Swaps in a minibinder against a terminase small subunit

The target was a terminase small subunit, or possibly one domain of it, from a family of proteins that help package viral DNA. The site was mostly helical, mixing nonpolar side chains with polar and charged ones.

Target sequence: MGNCEKNDWTKTKQYRNLKRFMIQDLENAGLNREPYLDMVGQYMAFWVQLQMLNQDINERGICVEYQNGNNQMGVTDNKSVAAAVRVNARMESILASLGYKARALKSGASAASGEDDEL

Starting binder, 73 residues: SAEELIAMLQRRIDSLAEMAGADAVRPLREALAASGGDASALFKVVQGIVRARARFFERRVRRRRRRRRRRRR

Folding the sequences together gives this model.
């Protein structure tokens, strides 16, 4: 039964507050324009995807006990984890484009080719 | 591969530490180090990063509201 209808995360207070806080910061920085506002929307869409993945894993409740059983395979969510890590990285990239990374990492080197240049 | 995922998460945690401070990421660094590449543990680190980012934005708004209220309005 789909009682766990994947909860509509766009209707949670967490979703609405985070989106509002980000838009407020755009206004304070003079960036409340469509390209940046669309980026906040993309960030929130990725945020929702991560909440849905987390809910799915929690509902399965399967911490793979390392297949001590019989036919239990190891962890079954490698694709979900890879997707979550990629989504997380995209969310960070959006934050950098919105200026948040610039406050902490104003070097620019980590944003462009920093890994090979800084390391 | 798990090694790639771990490296990507380390970079996310480093960037978060620069943005929100080392204290915000300490549990995340510990969880990643203890993960051993386990998918469930890695996923918890992903969610922890997202929650810490949300706290960062919440703190920014709360600090601005406190400053306005101190003006006795």
């Amino acid at each position: 039964m789909g009682n766990c209808e994947k909860n509509d995360w766009t209707k949670t207070k967490q979703y609405r507050n985070l989106k509002r806080f980000m838009i407020q910061d755009l206004e304070n920085a003079g960036l409340n324009r469509e390209p940046y506002l669309d980026m906040v929307g993309q960030y929130m869409a990725f945020w929702v995807q991560l909440q849905m993945l987390n809910q799915d894993i929690n509902e399965r409740g399967i911490c793979v006990e390392y297949q001590n059983g019989n036919n239990q395979m190891g962890v079954t969510d490698n694709k979900s984890v890879a997707a979550a890590v990629r989504v997380n990285a995209r969310m960070e990239s959006i934050l950098a484009s919105l200026g948040y990374k610039a406050r902490a990492l104003k070097s620019g080197a980590s944003a462009a080719s920093g890994e090979d240049d800084e390391l | 591969s798990a090694e790639e995922l771990i490296a990507m998460l380390q970079r996310r945690i480093d960037s978060l530490a620069e943005m929100a401070g080392a204290d915000a990421v300490r549990p995340l660094r510990e969880a990643l180090a203890a993960s051993g590449g386990d998918a469930s543990a890695l996923f918890k680190v992903v969610q922890g990063i997202v929650r810490a980012r949300a706290r960062f934005f919440e703190r920014r708004v709360r600090r601005r509201r406190r400053r306005r209220r101190r003006r006795r309005r």

All structures and binding outcomes here were computed, and none was measured. Each variant was built on the best design so far, called the parent. Target residues are marked as such, and all others are the binder's.

1. Arg12→Met + Arg53→Lys. Arg12 had touched target Ala89 and formed a salt bridge with target Glu92, while Arg53 had hydrogen-bonded to target Asn88 and lain against Glu92 and Leu95. The predicted verdict was greatly reduced binding. Met12 settled against target Val85, Asn88 and Ala89, and Lys53 kept the hydrogen bond. Neither reached target Glu92, so that acid's loss of both positive partners may have been the cost.

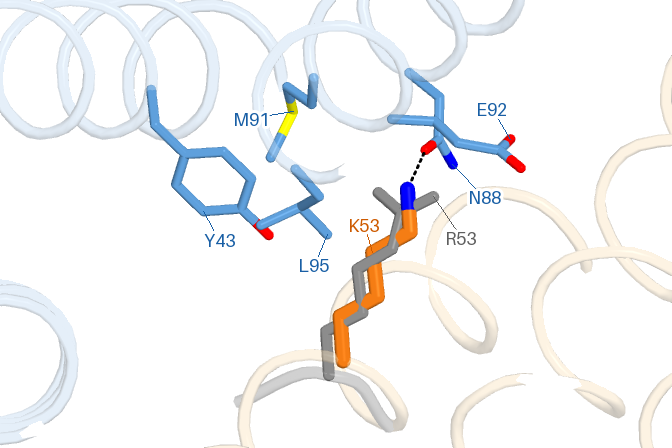
Arg53→Lys near target Asn88, Glu92 and Leu95, with the old side chain gray, the new one orange and target residues blue. Each close-up shows one of several predicted models, with close polar atoms joined by dashes; a bond that most other predictions lack is treated as absent in the text.

2. Ile49→Tyr + Arg53→Glu. Ile49 had only grazed target Asn88, to which Arg53 was hydrogen-bonded. Under these swaps, predicted binding was far worse. The binder shifted, Tyr49 found no lasting partner, and Glu53 turned to target Leu18 and Tyr43, hydrogen-bonding to the latter. A negative charge was plausibly unwelcome near target Glu92.

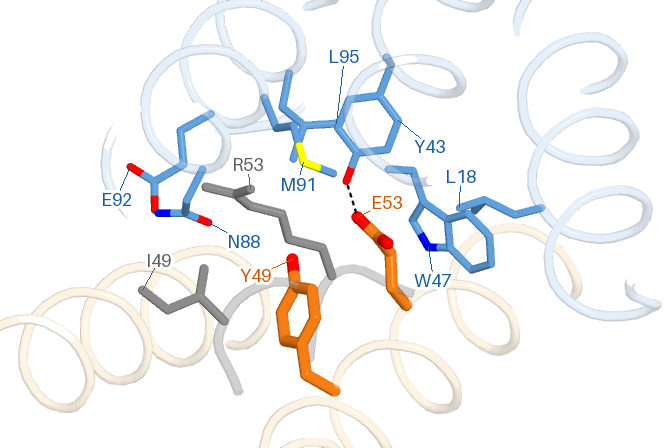
Arg53→Glu + Ile49→Tyr near target Tyr43, Asn88 and Glu92.

3. Leu9→Ala + Glu18→Arg + Val50→Ile + Phe57→Ala. Leu9 had touched target Val85, Glu18 nothing consistently, Val50 target Leu50 and Met91, and Phe57 target Phe21, Met22, Leu95 and Tyr100. In comparison to the parent, the variant showed a large loss of predicted affinity. It could not be placed reliably. Removing the Phe57 ring from its hydrophobic patch was one likely contributor.

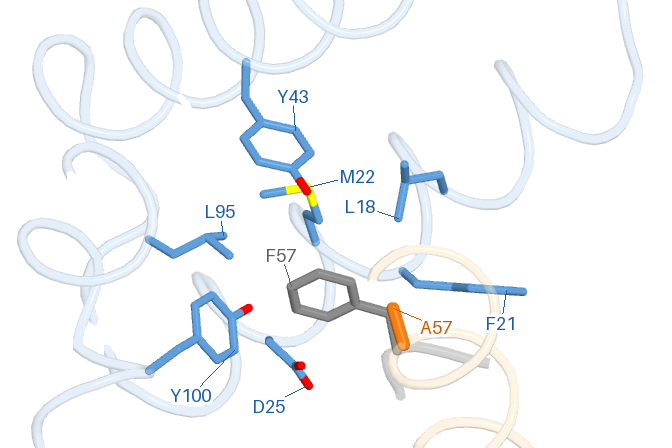
Phe57→Ala, overlaid on the parent's pose, near target Phe21, Met22, Leu95 and Tyr100.

4. Glu18→Ile + Leu42→Phe. Glu18 had lacked a regular partner, and Leu42 had rested on target Val81. Against the parent, the variant lost heavily on computed affinity. No dependable complex emerged to show why, although a rigid ring may have been too bulky at position 42.

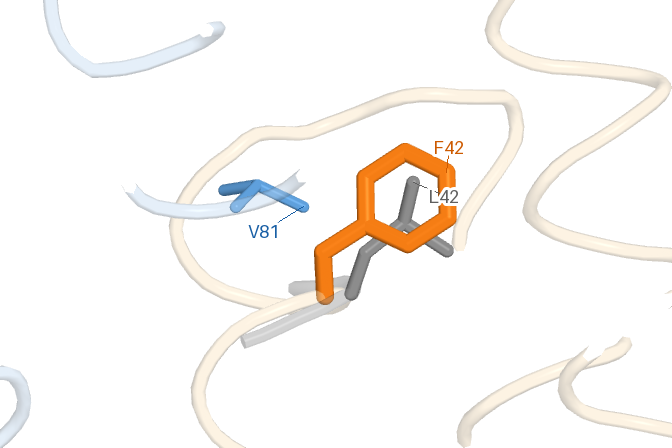
Leu42→Phe, overlaid on the parent's pose, beside target Val81.

5. Leu5→Arg. Leu5, in the first helix, had covered target Val81 and Ala82. Relative to the parent, the variant was predicted to bind far worse. Its placement was uncertain. This lone swap suggested that a long, charged side chain suited that small nonpolar patch poorly.

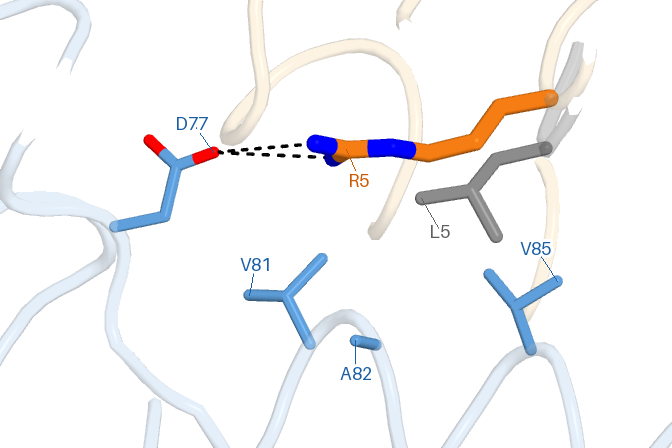
Leu5→Arg near target Val81, Ala82 and Val85.

6. Leu5→Gln + Phe43→Leu + Arg53→Gln + Arg64→Pro. Leu5 had touched target Val81 and Ala82; Phe43, target Asn54, Ile57 and Ala84; Arg53, target Asn88, Glu92 and Leu95; and Arg64, target Asn28. The computed verdict was reduced binding. Gln5 kept its patch, Leu43 met target Ile57 and Val81, and Pro64 made no lasting contact. Gln53 hydrogen-bonded to target Tyr43 instead of Asn88, and the Val46 backbone also released Asn88. Those lost bonds, or proline disturbing the helix, could have been responsible.

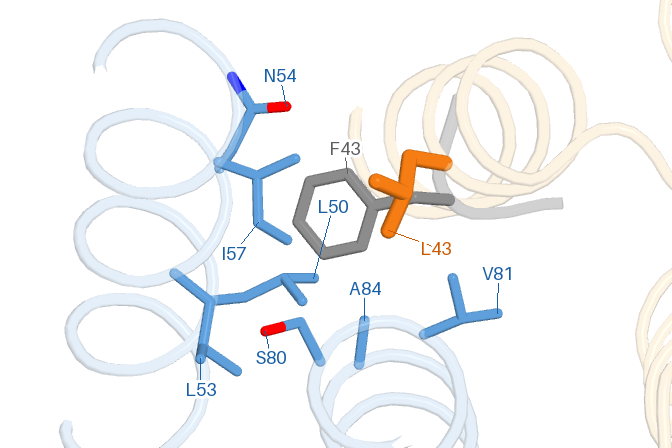
Phe43→Leu near target Asn54, Ile57, Val81 and Ala84.

7. Arg11→Glu. Arg11 had just brushed target Glu92. Under this swap, modelled binding was far worse. Glu11 had no regular partner. Elsewhere, Phe43 gained target Ser80, but Val46 lost its backbone bond to target Asn88, Arg53 lost target Glu92, and Phe56 lost target Tyr100. Reversing a charge near an acid may have unsettled the interface, despite the faint original contact.

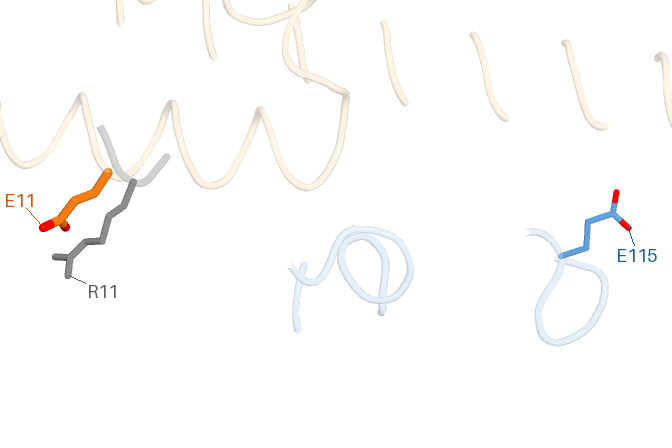
Arg11→Glu with target Glu115.

8. Ile49→Val + Glu58→Tyr + Arg60→Lys + Arg64→Gln. Ile49 had grazed target Asn88, Glu58 had touched target Phe21, Arg60 had formed a salt bridge with target Asp25, and Arg64 had met target Asn28. In comparison to the parent, the variant showed a steep drop in predicted affinity. With no trustworthy pose, the cause remained unclear.

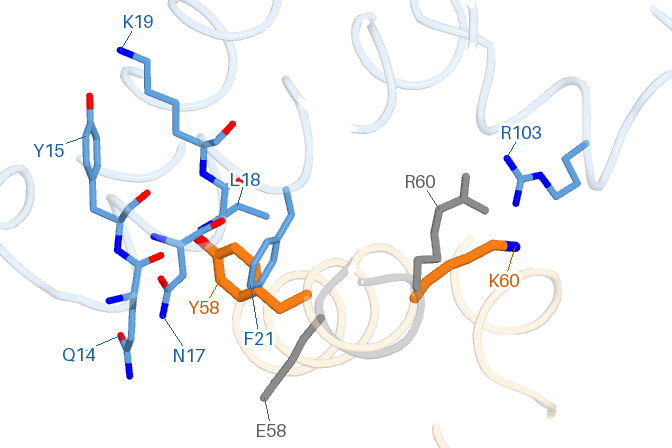
Glu58→Tyr + Arg60→Lys, overlaid on the parent's pose, near target Leu18, Phe21 and Arg103.

9. Leu5→Phe + Leu9→Phe + Phe43→Met + Glu58→Arg. The leucines had covered target Val81, Ala82 and Val85, Phe43 had met target Asn54, Ile57 and Ala84, and Glu58 target Phe21. Against the parent, the variant lost by a wide margin on predicted affinity. Its docking was unresolved. Rings on neighboring helical turns may have crowded the target helix.

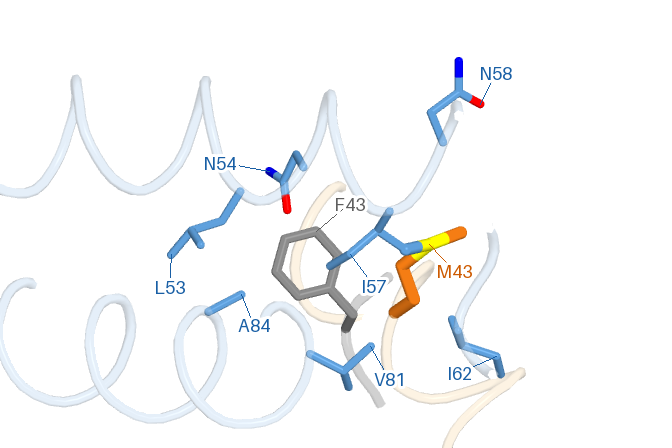
Phe43→Met near target Asn54, Ile57 and Ala84.

10. Met19→Phe + Ser40→Asn + Phe56→His + Phe57→Tyr. Met19, Phe56 and Phe57 had all touched target Tyr100, with Phe57 spanning the adjoining hydrophobic patch, while Ser40 had no consistent contact. Relative to the parent, the variant was expected to bind much worse. No reliable arrangement was found. Adding polar atoms and bulk to this nonpolar cluster was a possible cause.

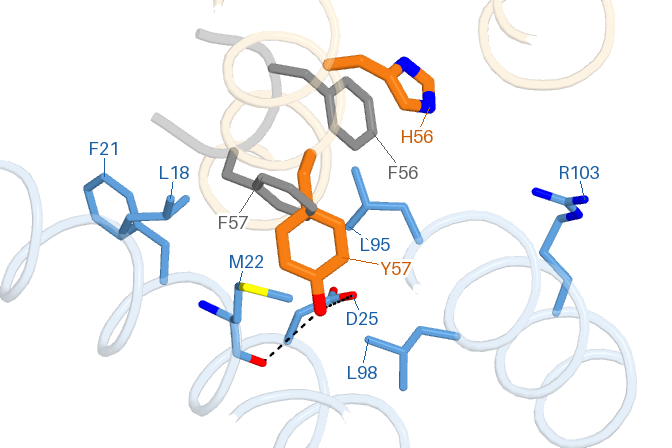
Phe57→Tyr + Phe56→His near target Phe21, Met22 and Leu95.

11. Ile49→Gln + Arg53→Asn + Phe57→Trp + Arg60→Trp. Ile49 had grazed target Asn88, Arg53 had hydrogen-bonded to it, Phe57 had covered the patch around target Leu95, and Arg60 had paired with target Asp25. The predicted verdict was sharply reduced binding. The pose was indeterminate. The swaps shortened one polar anchor, removed a salt bridge and added bulky rings, any of which could have mattered.

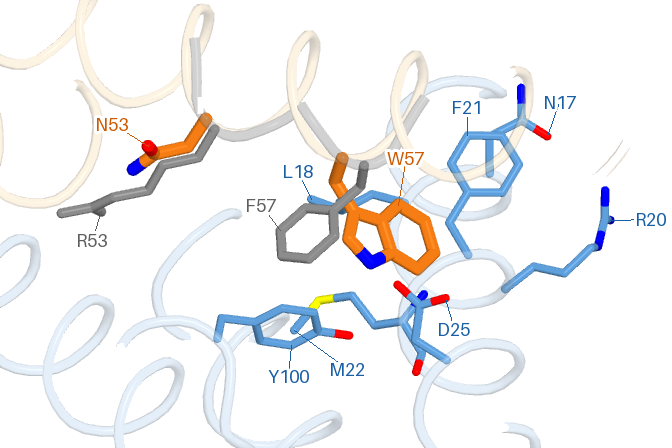
Phe57→Trp + Arg53→Asn, overlaid on the parent's pose, near target Phe21, Met22 and Tyr100.

12. Arg12→Gln + Glu18→Asn + Val50→Met + Val61→Phe. Arg12 had paired with target Glu92, Glu18 had no regular partner, Val50 had touched target Leu50 and Met91, and Val61 target Phe21. Under these swaps, predicted binding was better, and the variant became the parent. The binder shifted. Gln12 hydrogen-bonded to target Asn88 and the Val85 backbone, and the Asn18 backbone bonded to that of target Ala102. Met50 met target Leu50 and Asn54, while Phe61 stayed on target Phe21. Gln47 and Arg53 gained hydrogen bonds to target Asn54 and Tyr43, respectively. No swap could be credited alone, but the Arg12 salt bridge was evidently replaceable.

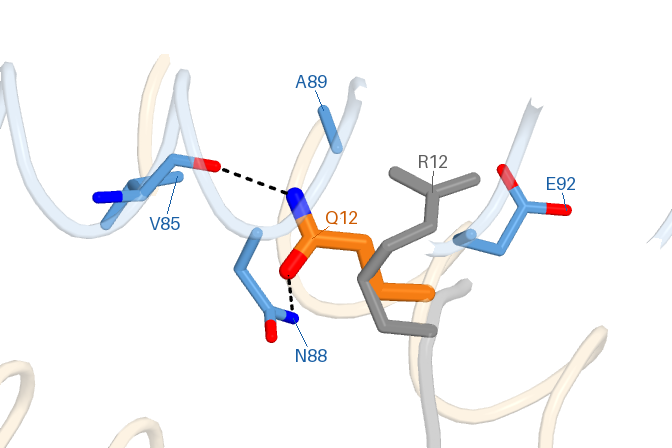
Arg12→Gln near target Val85, Asn88, Ala89 and Glu92.

13. Ser40→Met + Phe43→Asn + Gln47→His + Ile49→Tyr. Ser40 and Ile49 had skimmed target Thr76 and Asn88, respectively. Phe43 had lain against target Asn54, Ile57 and Val81, and Gln47 had hydrogen-bonded to that asparagine. In comparison to the parent, the variant showed a large loss of computed affinity. It could not be docked convincingly. Polar Asn43 may have been a poor match for target Ile57 and Val81.

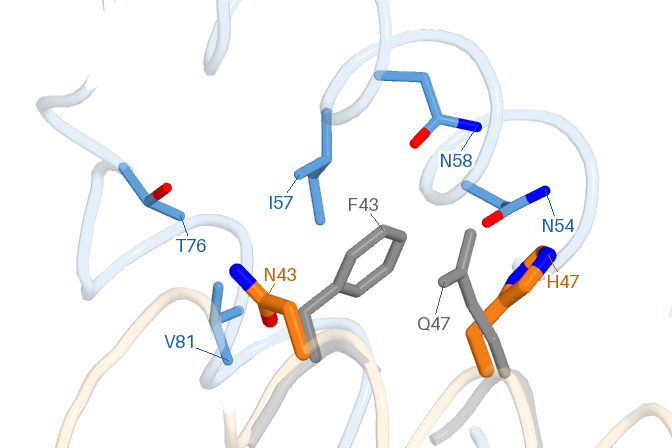
Gln47→His + Phe43→Asn, overlaid on the parent's pose, near target Asn54, Ile57 and Val81.

14. Leu9→Tyr + Asn18→Tyr + Ala39→Leu + Phe56→Ala. Leu9 had touched target Val85, Asn18 had made its backbone bond to target Ala102, Ala39 had skimmed target Thr76, Asn78 and Val81, and Phe56 had met target Tyr100. Against the parent, the variant lost badly on predicted affinity. In a shifted pose, Tyr18 lay along target Tyr100 to Ala102 and hydrogen-bonded to the backbone there, and Leu39 reached target Gly61. Tyr9 only brushed target Asn54, and Ala56 had no partner. The new contacts apparently did not repay the lost hydrophobic ones.

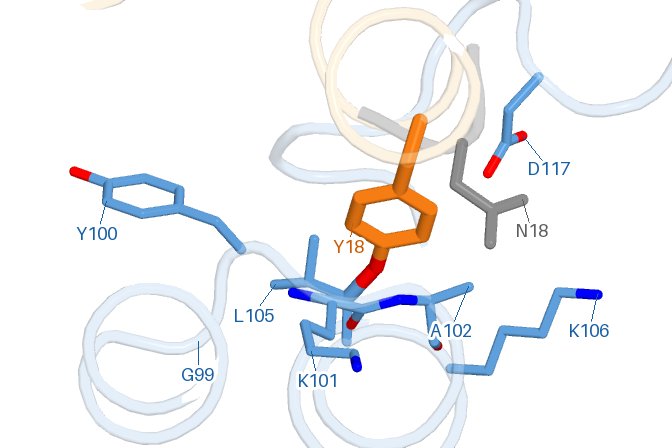
Asn18→Tyr near target Tyr100, Lys101 and Ala102, with the parent overlaid on the new pose.

15. Leu42→Val. Leu42 had made only a glancing contact with target Val81. Relative to the parent, the variant was predicted to bind about the same, and it was not kept. The pose moved, bringing Val42, Leu5 and the Gly37 backbone to target Val75, while Asn18 lost its backbone bond. These changes may have roughly cancelled.

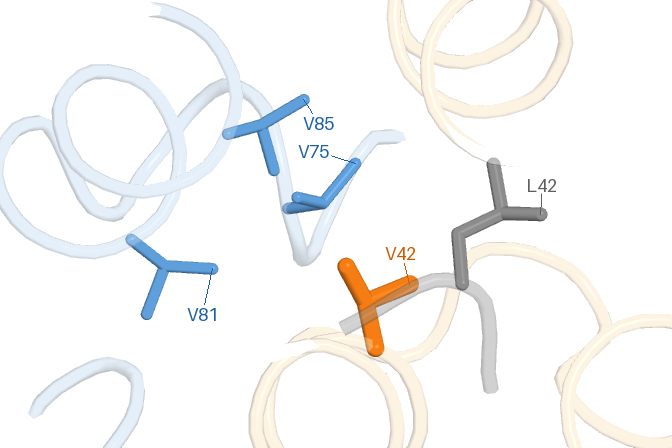
Leu42→Val near target Val75, Val81 and Val85.

16. Met8→Leu. Met8 had rested on target Val85 and Arg86. The computed verdict was essentially unchanged binding, so the parent stayed. Leu8 retained only the valine, while target Glu92 lost Ser15's close contact but gained Gln12 and a salt bridge with Arg53. Either nonpolar side chain seemed adequate to cover target Val85.

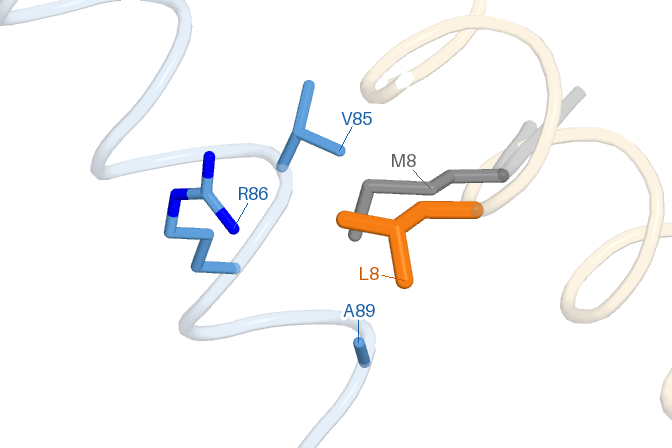
Met8→Leu near target Val85, Arg86 and Ala89.

17. Phe56→Ser + Phe57→Tyr. Both rings had touched target Tyr100, and Phe57 also target Leu18, Met22 and Leu95. Under these swaps, predicted binding was far worse. Ser56 made no lasting contact, and Tyr57 met target Met22, Asp25 and Leu95, leaving Leu18 and Tyr100. Met19 also lost target Leu95. The hydrophobic cluster had probably loosened, and a new salt bridge from Arg53 to target Glu92 did not compensate.

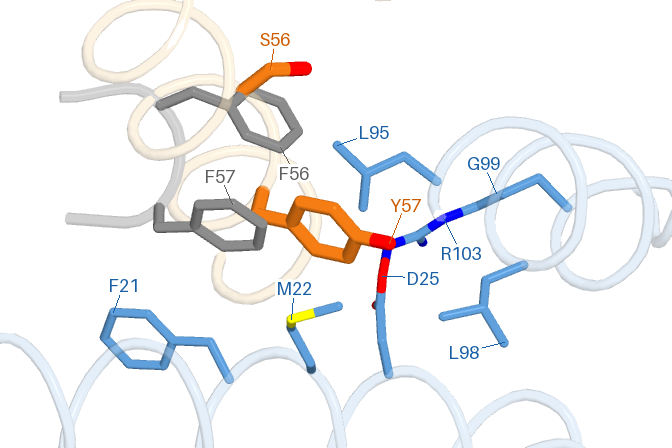
Phe57→Tyr + Phe56→Ser near target Met22, Asp25 and Leu95.

18. Val46→Asn. Val46, in the third helix, had rested on target Val85. In comparison to the parent, the variant showed a gain in predicted affinity, and it became the parent. Asn46 kept that contact, hydrogen-bonded to the target Ala84 backbone, and bonded to target Asn88 through both side chain and backbone. Arg53 gained a bond to the target Asn88 backbone, although Gln12, Asn18 and Gln47 lost hydrogen bonds. A short amide probably satisfied polar groups that valine's side chain could not.

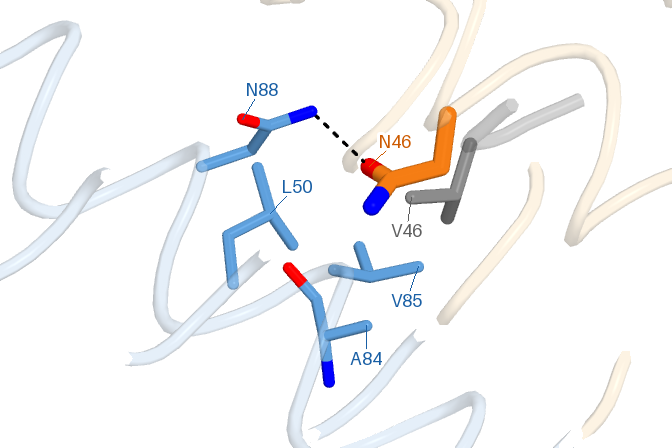
Val46→Asn near target Ala84, Val85 and Asn88.

19. Phe43→Val + Ala54→Phe. Phe43 had touched target Asn54 and Ile57, while Ala54 had scarcely reached target Leu18. Against the parent, the variant won on predicted affinity and was kept. Val43 met target Ile57 and Val81, Phe54 spread over target Gln14, Leu18 and Phe21, and Ala39 reached target Ile62. Arg60 came close to the like-charged target Arg103. The ring at position 54 plausibly filled unused space, though neither swap was tried alone.

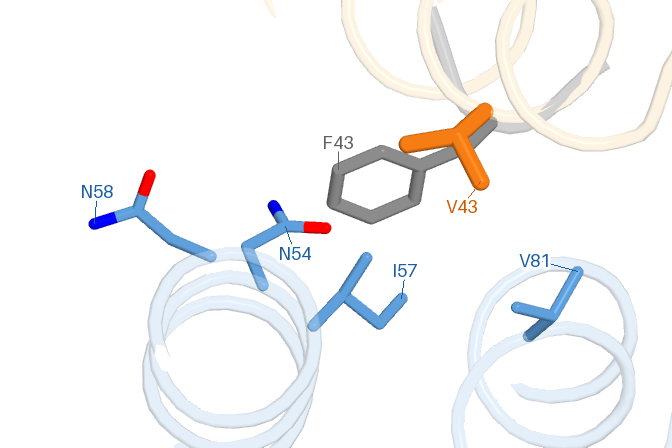
Phe43→Val near target Asn54, Ile57 and Val81.

The best design was variant 19, carrying Arg12→Gln + Glu18→Asn + Phe43→Val + Val46→Asn + Val50→Met + Ala54→Phe + Val61→Phe. It was predicted to bind far better than the starting design, with a confidently modelled interface.

Final binder: SAEELIAMLQRQIDSLANMAGADAVRPLREALAASGGDASALVKVNQGIMRARFRFFERRFRRRRRRRRRRRR

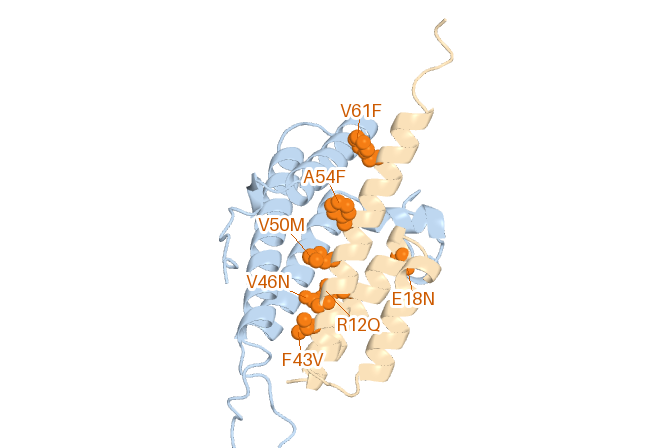
The final complex, with the target pale blue, the binder pale orange and side chains that differ from the start as orange spheres.

The predictions favored two nonpolar regions flanking a polar center. At one end, aliphatic Leu5, Leu9, Val43 and Met8 (or leucine) covered target Ile57, Val81, Ala82 and Val85. At the other, Met19 and phenylalanines at 54, 56, 57 and 61 covered target Leu18, Phe21, Met22, Leu95 and Tyr100, with Arg60 pairing with target Asp25 nearby. The center favored hydrogen-bonding side chains: Asn46 and Arg53 at target Asn88, Gln12 at the target Val85 backbone, and Ser15 at target Glu92. Asn46 was the only gain isolated by a single swap.

The predictions most clearly disfavored arginine at position 5 and glutamate at position 11. Every variant that replaced Leu9, Arg53, Phe56 or Phe57 also had weaker predicted binding, so these appeared worth keeping, although each was changed only alongside other residues.